Mutational analysis of a minibinder against a DUF3263 domain-containing protein

The target was a DUF3263 domain-containing protein from Actinomycetota, or possibly one domain of it. The binding site comprised a helical surface bearing several nonpolar side chains and an arginine-rich stretch running into the C-terminal loop.

Target sequence: MDDLTERQLEILEFERQWWRYAGAKAVEIERQLEMTPVAYYRALNAVIDLPAAMEHDPTLVRRLQRARTLRRRRRSGRAFRIAEA

Starting sequence of the 91-residue minibinder: SELDRQFISFMGQVRRATRQIAAAPGDPRERRRLRRRRHRYLRELVRVEEAAEADGDPELDEVLDQLFDLYPDEVARARAAAATGISSDSA

In silico complex, binder last:
């Protein structure tokens, strides 16, 4: 099981506290991490599936995984709601 | 990745047009032209989302959903533009 890199830890830390900033998240991603939002989310999505990330901050990782499930349901829910009607 | 680049390019154009409209150019024709240009790029963003869903790549779908969540005002405009553009499907 691999440890998290410093960059992966920076990404998790930013995700944990970004909501405290008044500015737009995309602006803070570029300003604080020097990443494009695309690169940020690709890295974040890979990190939250690592066992080391769950060990490091299980509350954050579980929250992010749940948010992913809810986003997926929103996509399917559009088609699903049509079928229920 | 190609759809990722298209998203960033089209969103950049939407944001640029939004800043130009907010600058309140005095000429009503210019304001209308800027709104039409923004509307075209908003429609392109909807097409990027549809193309990503058609590809069936769950990693890309997730990234694009997260990217759309970064720009809630622009997404709201894009969905409103898609709703008013329903007549374009009737042809």
């Amino acid at each position: 099981m691999d440890d998290l890199t410093e960059r992966q830890l920076e990404i998790l830390e930013f995700e944990r506290q970004w909501w405290r900033y008044a500015g737009a998240k995309a602006v803070e991603i570029e300003r604080q991490l020097e990443m494009t939002p695309v690169a940020y989310y690709r890295a974040l999505n890979a990190v939250i599936d690592l066992p080391a990330a769950m060990e490091h901050d299980p509350t954050l990782v579980r929250r992010l995984q749940r948010a992913r499930t809810l986003r997926r349901r929103r996509r399917s829910g559009r088609a699903f709601r049509i079928a229920e009607a | 990745s190609e759809l990722d680049r298209q998203f960033i390019s089209f969103m950049g154009q939407v944001r640029r047009a939004t800043r130009q409209i907010a600058a309140a150019p005095g000429d009503p024709r210019e304001r209308r032209r800027l709104r039409r240009r923004r509307h075209r790029y908003l429609r392109e963003l909807v097409r990027v989302e549809e193309a990503a869903e058609a590809d069936g790549d769950p990693e890309l779908d997730e990234v694009l959903d997260q990217l759309f969540d970064l720009y809630p005002d622009e997404v709201a405009r894009a969905r409103a533009a898609a709703a008013t553009g329903i007549s374009s499907d009737s042809a």

All structures and effects described here were model-based predictions, untested by experiment. Each trial mutated the baseline, meaning the best binder up to that point, and was compared with it.

Trial 1. Ile8→Glu was predicted to improve binding. In binder helix 1, isoleucine had rested against target Val38. Glutamate kept that contact, reached target Thr36 and hydrogen-bonded to the Val38 backbone, suggesting that a polar anchor suited this spot better than nonpolar contact alone. The mutation entered the baseline.

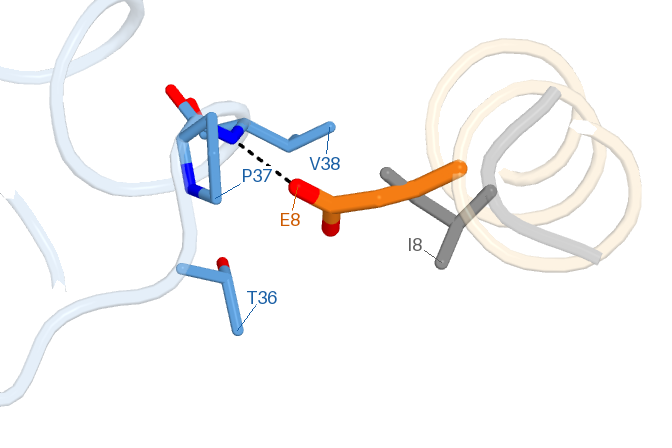
Ile8→Glu, with the old side chain in gray, the new one in orange and target Thr36, Pro37 and Val38 in blue. Dashes in these pictures mark polar contacts in a single prediction; the text follows the consensus of the predictions, so the two can differ.

Trial 2. Following Ser1→Gln, predicted affinity decreased. Both versions of the binder's N-terminal residue only grazed target Arg42, so the contacts did not explain the loss. Serine was retained.

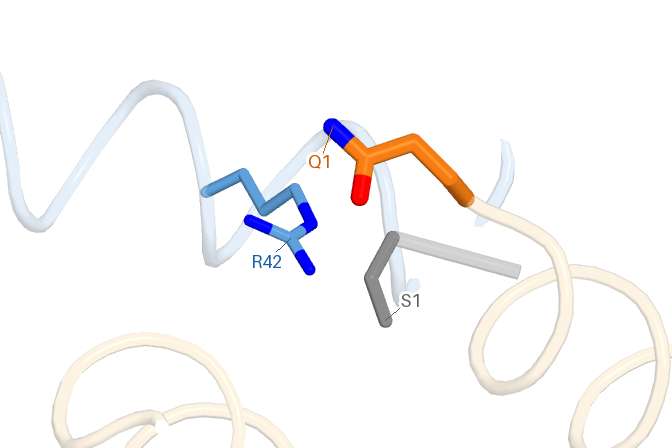
Ser1→Gln, shown with target Arg42.

Trial 3. For Val46→Tyr + Asp65→Thr, binding was expected to be much weaker than the baseline's. In binder helix 2, Val46 had packed against target Ile82, whereas tyrosine found no stable partner. In helix 3, threonine gave up the aspartate's salt bridge to target Arg75 and merely brushed target Arg71 and Arg78. The binder shifted, and its Leu70 left target Pro37. Either mutation could have been responsible, and neither was kept.

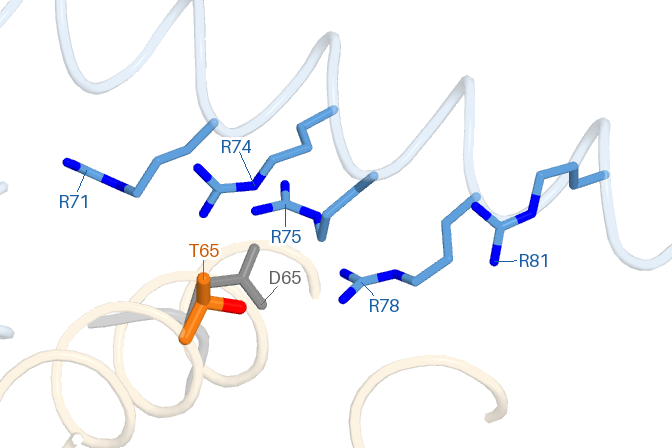
Asp65→Thr, shown with target Arg71, Arg75 and Arg78.

Trial 4. The Asp4→Leu variant bound better in the model and became the baseline. This helix 1 position lost its salt bridge to target Arg42 but stayed against target Val38, a nonpolar neighbor that plausibly suited leucine better than a short, charged side chain. Elsewhere, binder Glu49 gained contact with target Phe80 and a hydrogen bond to the backbone of target Arg81, which may also have contributed.

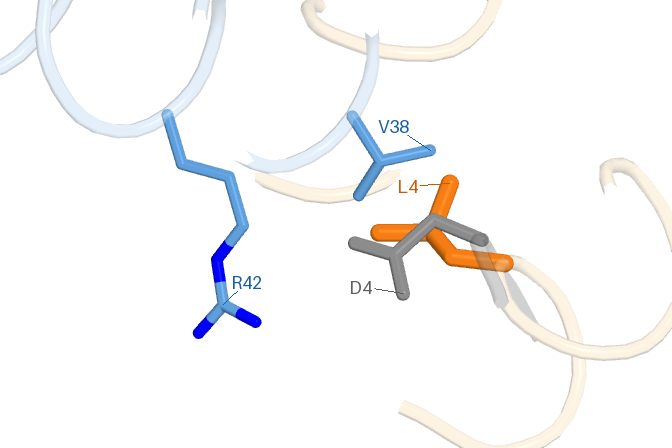
Asp4→Leu, shown with target Val38 and Arg42.

Trial 5. Glu49→Phe was predicted to impair binding severely. From binder helix 2, glutamate had lain along target Phe80, Arg81 and Ile82, hydrogen-bonding to the backbone of the latter two and pairing with the Arg81 charge. Phenylalanine could supply none of these polar interactions, perhaps explaining why the variant could not be placed reliably on the target. Glutamate stayed.

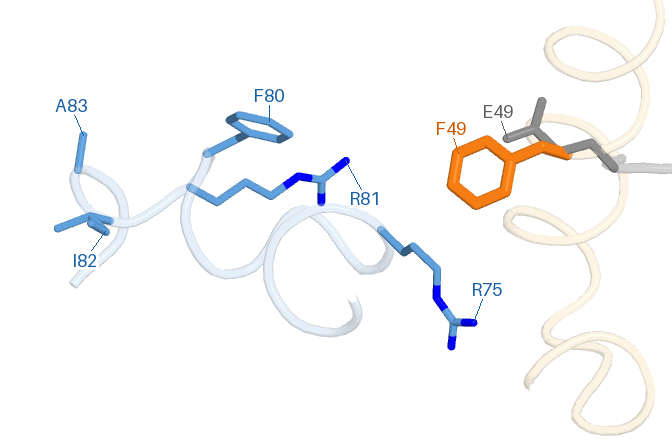
Glu49→Phe, shown with target Phe80, Arg81 and Ile82.

Trial 6. When Ser1→Gln was applied to the updated baseline, computed affinity again decreased, and the mutation was dropped. Contact with target Arg42 remained marginal. Binder Glu49 lost its packing, hydrogen bond and salt bridge with target Arg81, although nothing at the mutated position accounted for this.

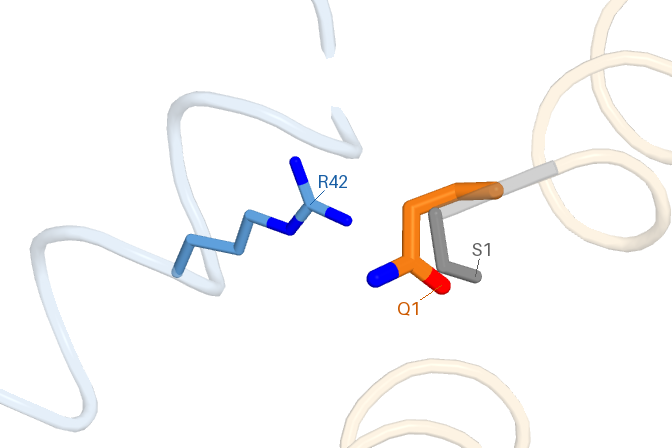
Ser1→Gln, shown with target Arg42.

Trial 7. For Tyr71→Met + Arg79→Gln, expected binding was far weaker. Binder Tyr71, in a loop, had touched target Ala26. Binder Arg79, in helix 4, had contacted target Ile82 and hydrogen-bonded to the target Arg81 backbone, despite the nearby positive charge of target Arg78. Neither replacement held a lasting contact. The binder moved, its Glu49 and Glu53 pairing with target Arg75 while Glu8 and Glu49 lost hydrogen bonds. The two effects could not be separated, and both mutations were discarded.

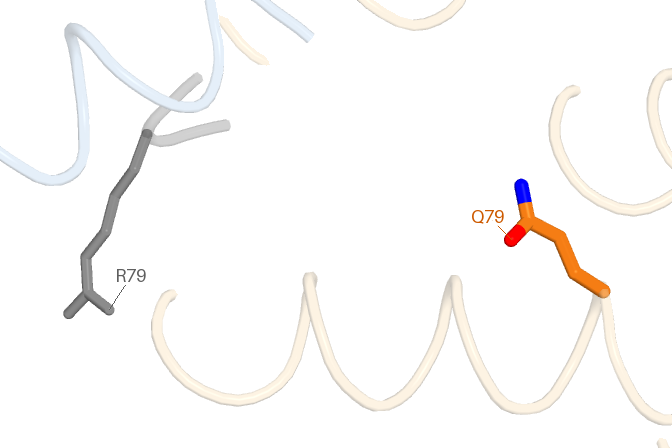
Arg79→Gln, with the old binder superimposed on the new pose.

Trial 8. The Leu4→Met + Glu53→Tyr variant was modelled as binding about as well as the baseline. Methionine preserved the contact with target Val38. In binder helix 2, tyrosine exchanged a salt bridge to target Arg81 for packing against target Phe80. Arg81 also lost its bridge to binder Glu49 but gained one to binder Asp69. These gains and losses may have cancelled, and the baseline was unchanged.

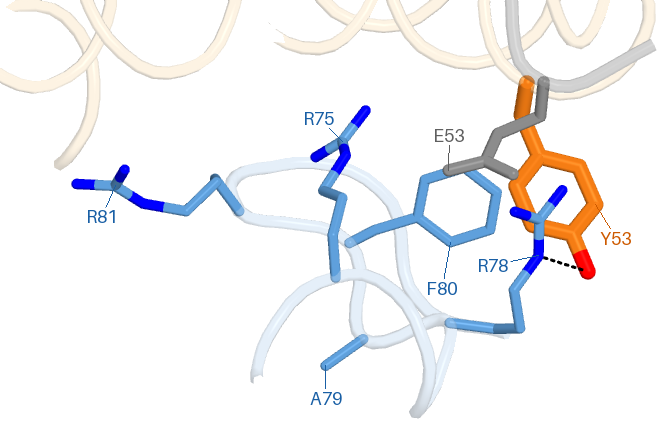
Glu53→Tyr, shown with target Phe80 and Arg81.

Trial 9. Val63→Tyr + Phe68→Tyr was predicted to impair binding greatly. In binder helix 3, Val63 had lightly touched target Tyr41, Arg42 and Asn45, while Phe68 had rested on target Arg81 and Ile82. The variant adopted a different binding arrangement, with Tyr63 meeting target Val38 and hydrogen-bonding to Arg42, and Tyr68 lying against target Arg75. The added bulk or polarity may not have fitted the original arrangement. The pair was not kept.

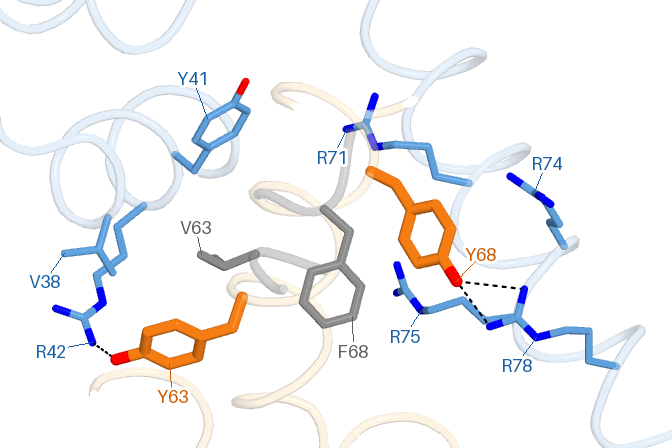
Val63→Tyr + Phe68→Tyr, shown with target Val38, Tyr41, Arg42 and Arg75.

Trial 10. Following Gln66→Tyr + Leu70→Ile, predicted affinity fell sharply. Both helix 3 positions kept their packing partners: target Tyr41 and Arg71 for position 66, and target Lys25, Ala26 and Pro37 for position 70. However, the glutamine's hydrogen bond to target Asn45 disappeared, the binder shifted, and its Glu49 disengaged from target Arg81. New salt bridges to target Arg72 and Arg78 apparently failed to compensate. The baseline stood.

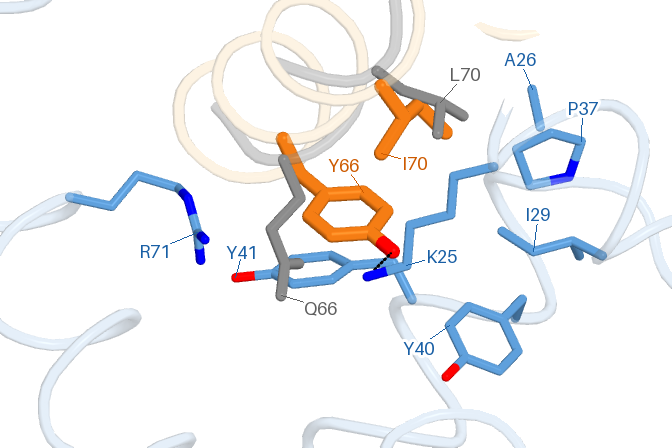
Gln66→Tyr + Leu70→Ile, shown with target Lys25, Ala26, Pro37, Tyr41 and Arg71.

Trial 11. For Gln66→Tyr + Leu70→Arg, binding was expected to be much weaker, and no reliable complex emerged. Tyrosine again replaced the amide that had bonded to target Asn45, while arginine put a charge where leucine had packed against target Lys25, Ala26 and Pro37. Both were plausible liabilities, though neither was tested alone. The variant was rejected.

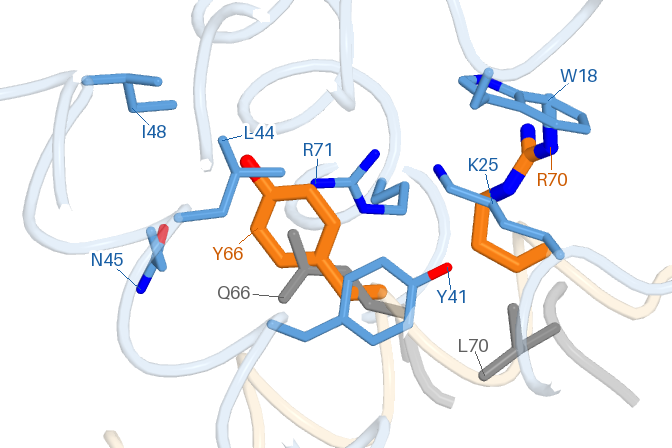
Gln66→Tyr + Leu70→Arg, shown with target Lys25, Tyr41, Asn45 and Arg71.

Trial 12. The Asp61→Leu + Glu62→Asp variant bound better in the model and was carried forward. In binder helix 3, position 61 still packed against target Arg75, with a backbone hydrogen bond replacing its salt bridge. Position 62 remained against target Arg68 but switched its charge pairing from target Arg71 to Arg72 and Arg75. The pair may have divided the work, with leucine covering the nonpolar stem of Arg75 and aspartate balancing its charge.

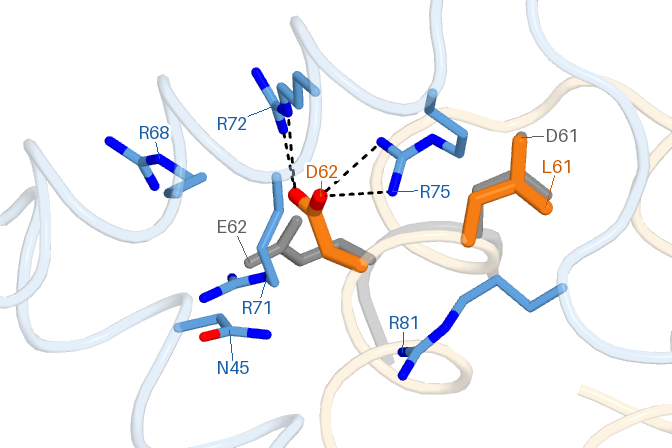
Asp61→Leu + Glu62→Asp, shown with target Arg68, Arg71, Arg72 and Arg75.

Trial 13. Leu61→Tyr was predicted to make no appreciable difference to binding. Tyrosine lacked the backbone hydrogen bond to target Arg75 but lay against both Arg71 and Arg75, and binder Asp62 and Asp65 moved their salt bridges from Arg75 to Arg71. The target's arginines seemed to offer comparable alternative pairings. Leucine was retained.

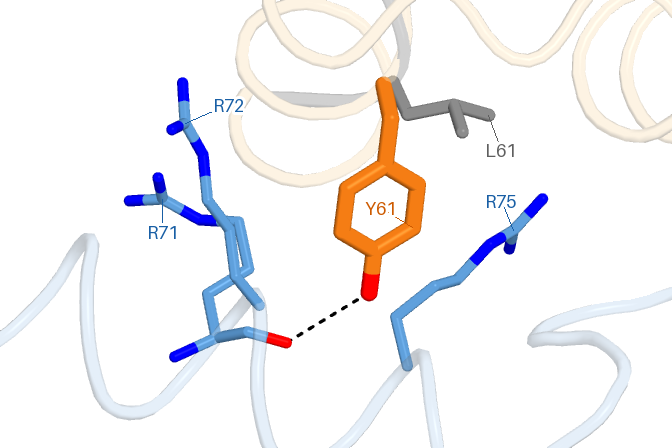
Leu61→Tyr, shown with target Arg71, Arg72 and Arg75.

Trial 14. Following Leu4→Lys, computed affinity was maintained. Leucine had contacted target Val38 and Arg42, whereas lysine had no consistent partner. The binder shifted so that its Phe7 and Met11 covered Val38, and its Glu8 left target Thr36 and Val38 to pair with Arg42. This rearrangement of helix 1 probably offset the loss, but lysine was not adopted.

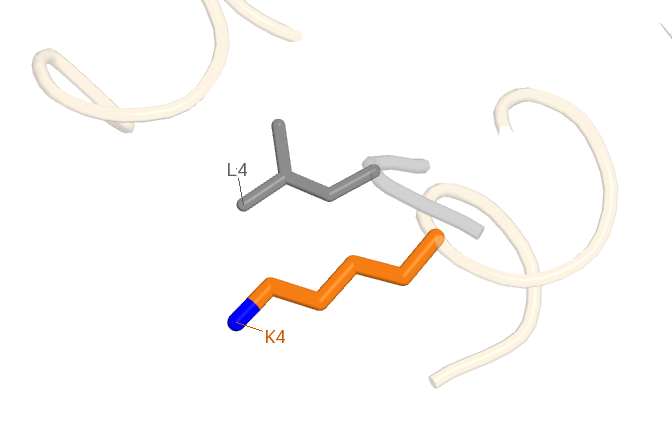
Leu4→Lys, with the old binder superimposed on the new pose.

Trial 15. For Ala78→Leu, expected binding was weaker than the baseline's. Alanine in binder helix 4 had sat against target Ile82. Leucine did not sustain this contact, possibly because it was too large for the space, and binder Leu61 lost its backbone hydrogen bond to target Arg75. Alanine stayed.

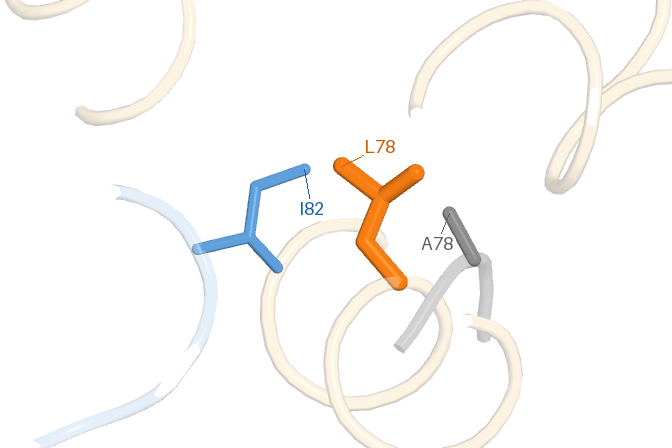
Ala78→Leu, shown with target Ile82.

Trial 16. The Arg79→Val variant was modelled as binding far worse and was set aside. Arginine had hydrogen-bonded to the backbone of target Arg81, but valine, short and nonpolar, made no persistent contact. Binder Glu8 also lost its packing against target Thr36. This single mutation implicated binder Arg79 in holding the target's loop.

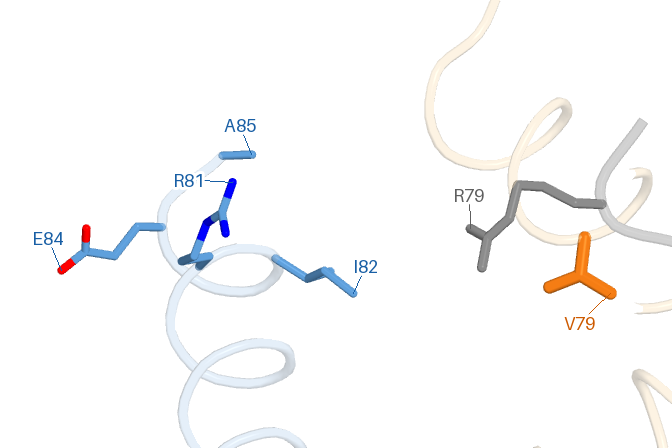
Arg79→Val, shown with target Arg81, Ile82 and Glu84.

Trial 17. Arg79→Asp was predicted to impair binding severely. Aspartate only skimmed target Phe80 and Arg81, without the backbone hydrogen bond, and binder Glu8 again lost packing against target Thr36. Taken with the glutamine and valine variants, this suggested a need for arginine's reach and hydrogen-bond donors. Arginine was retained.

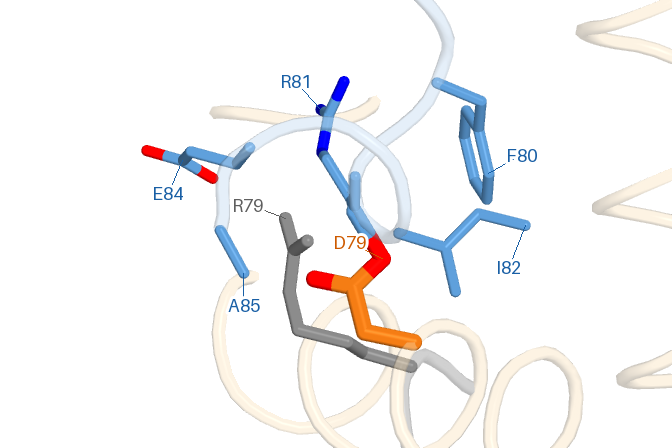
Arg79→Asp, shown with target Phe80, Arg81 and Glu84.

Trial 18. Following Leu61→Val, predicted affinity decreased, so leucine remained. Valine still touched target Arg75 but lacked the backbone hydrogen bond. Because tyrosine had lost that bond without penalty, valine's smaller surface or lower helix propensity may have mattered more.

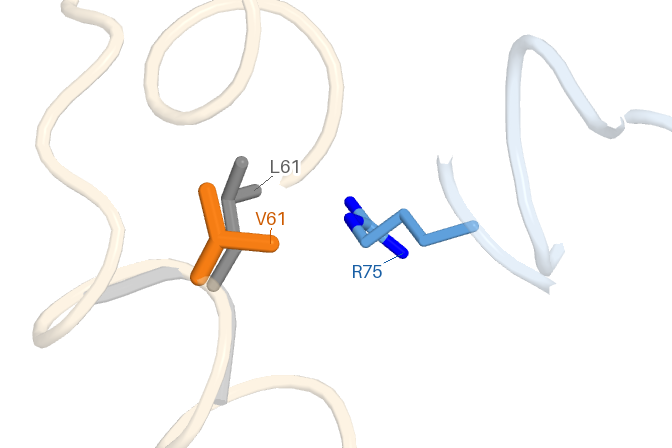
Leu61→Val, shown with target Arg75.

The best design overall was that of trial 12, carrying Asp4→Leu + Ile8→Glu + Asp61→Leu + Glu62→Asp. It was predicted to bind far better than the starting design, with a confidently modelled interface.

Final sequence: SELLRQFESFMGQVRRATRQIAAAPGDPRERRRLRRRRHRYLRELVRVEEAAEADGDPELLDVLDQLFDLYPDEVARARAAAATGISSDSA

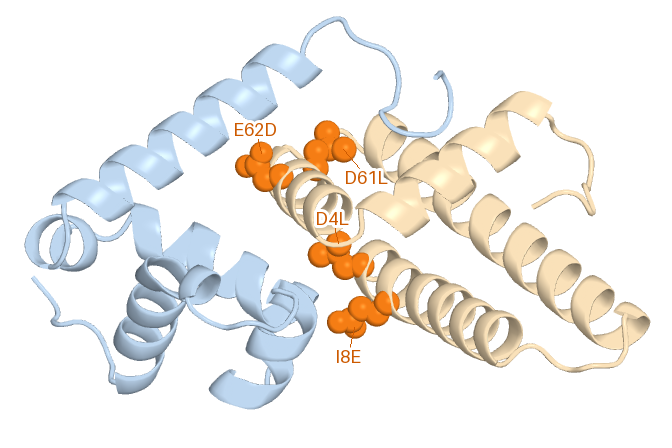
The final complex, with the target in pale blue, the binder in pale orange and side chains differing from the start as orange spheres.

Overall, the predictions favored a binder that held the backbone of the target's C-terminal loop through Glu49 and Arg79, with a small residue at binder position 78 beside target Ile82. At the target's arginine cluster, they favored leucine or tyrosine at binder position 61 together with aspartate at 62. Near target Thr36 and Val38, they preferred glutamate to isoleucine at binder position 8, while position 4 accepted several longer side chains in place of aspartate.

Support for the rest of the interface came only from paired mutations. These favored keeping the packing of binder Val46, Val63, Phe68, Leu70 and Tyr71, the charge of Asp65, and the amide of Gln66 facing target Asn45. The predictions argued against an aromatic replacement for binder Glu49, shorter side chains at 79, added bulk at 78, valine at 61 and, for reasons that remained unclear, glutamine at position 1.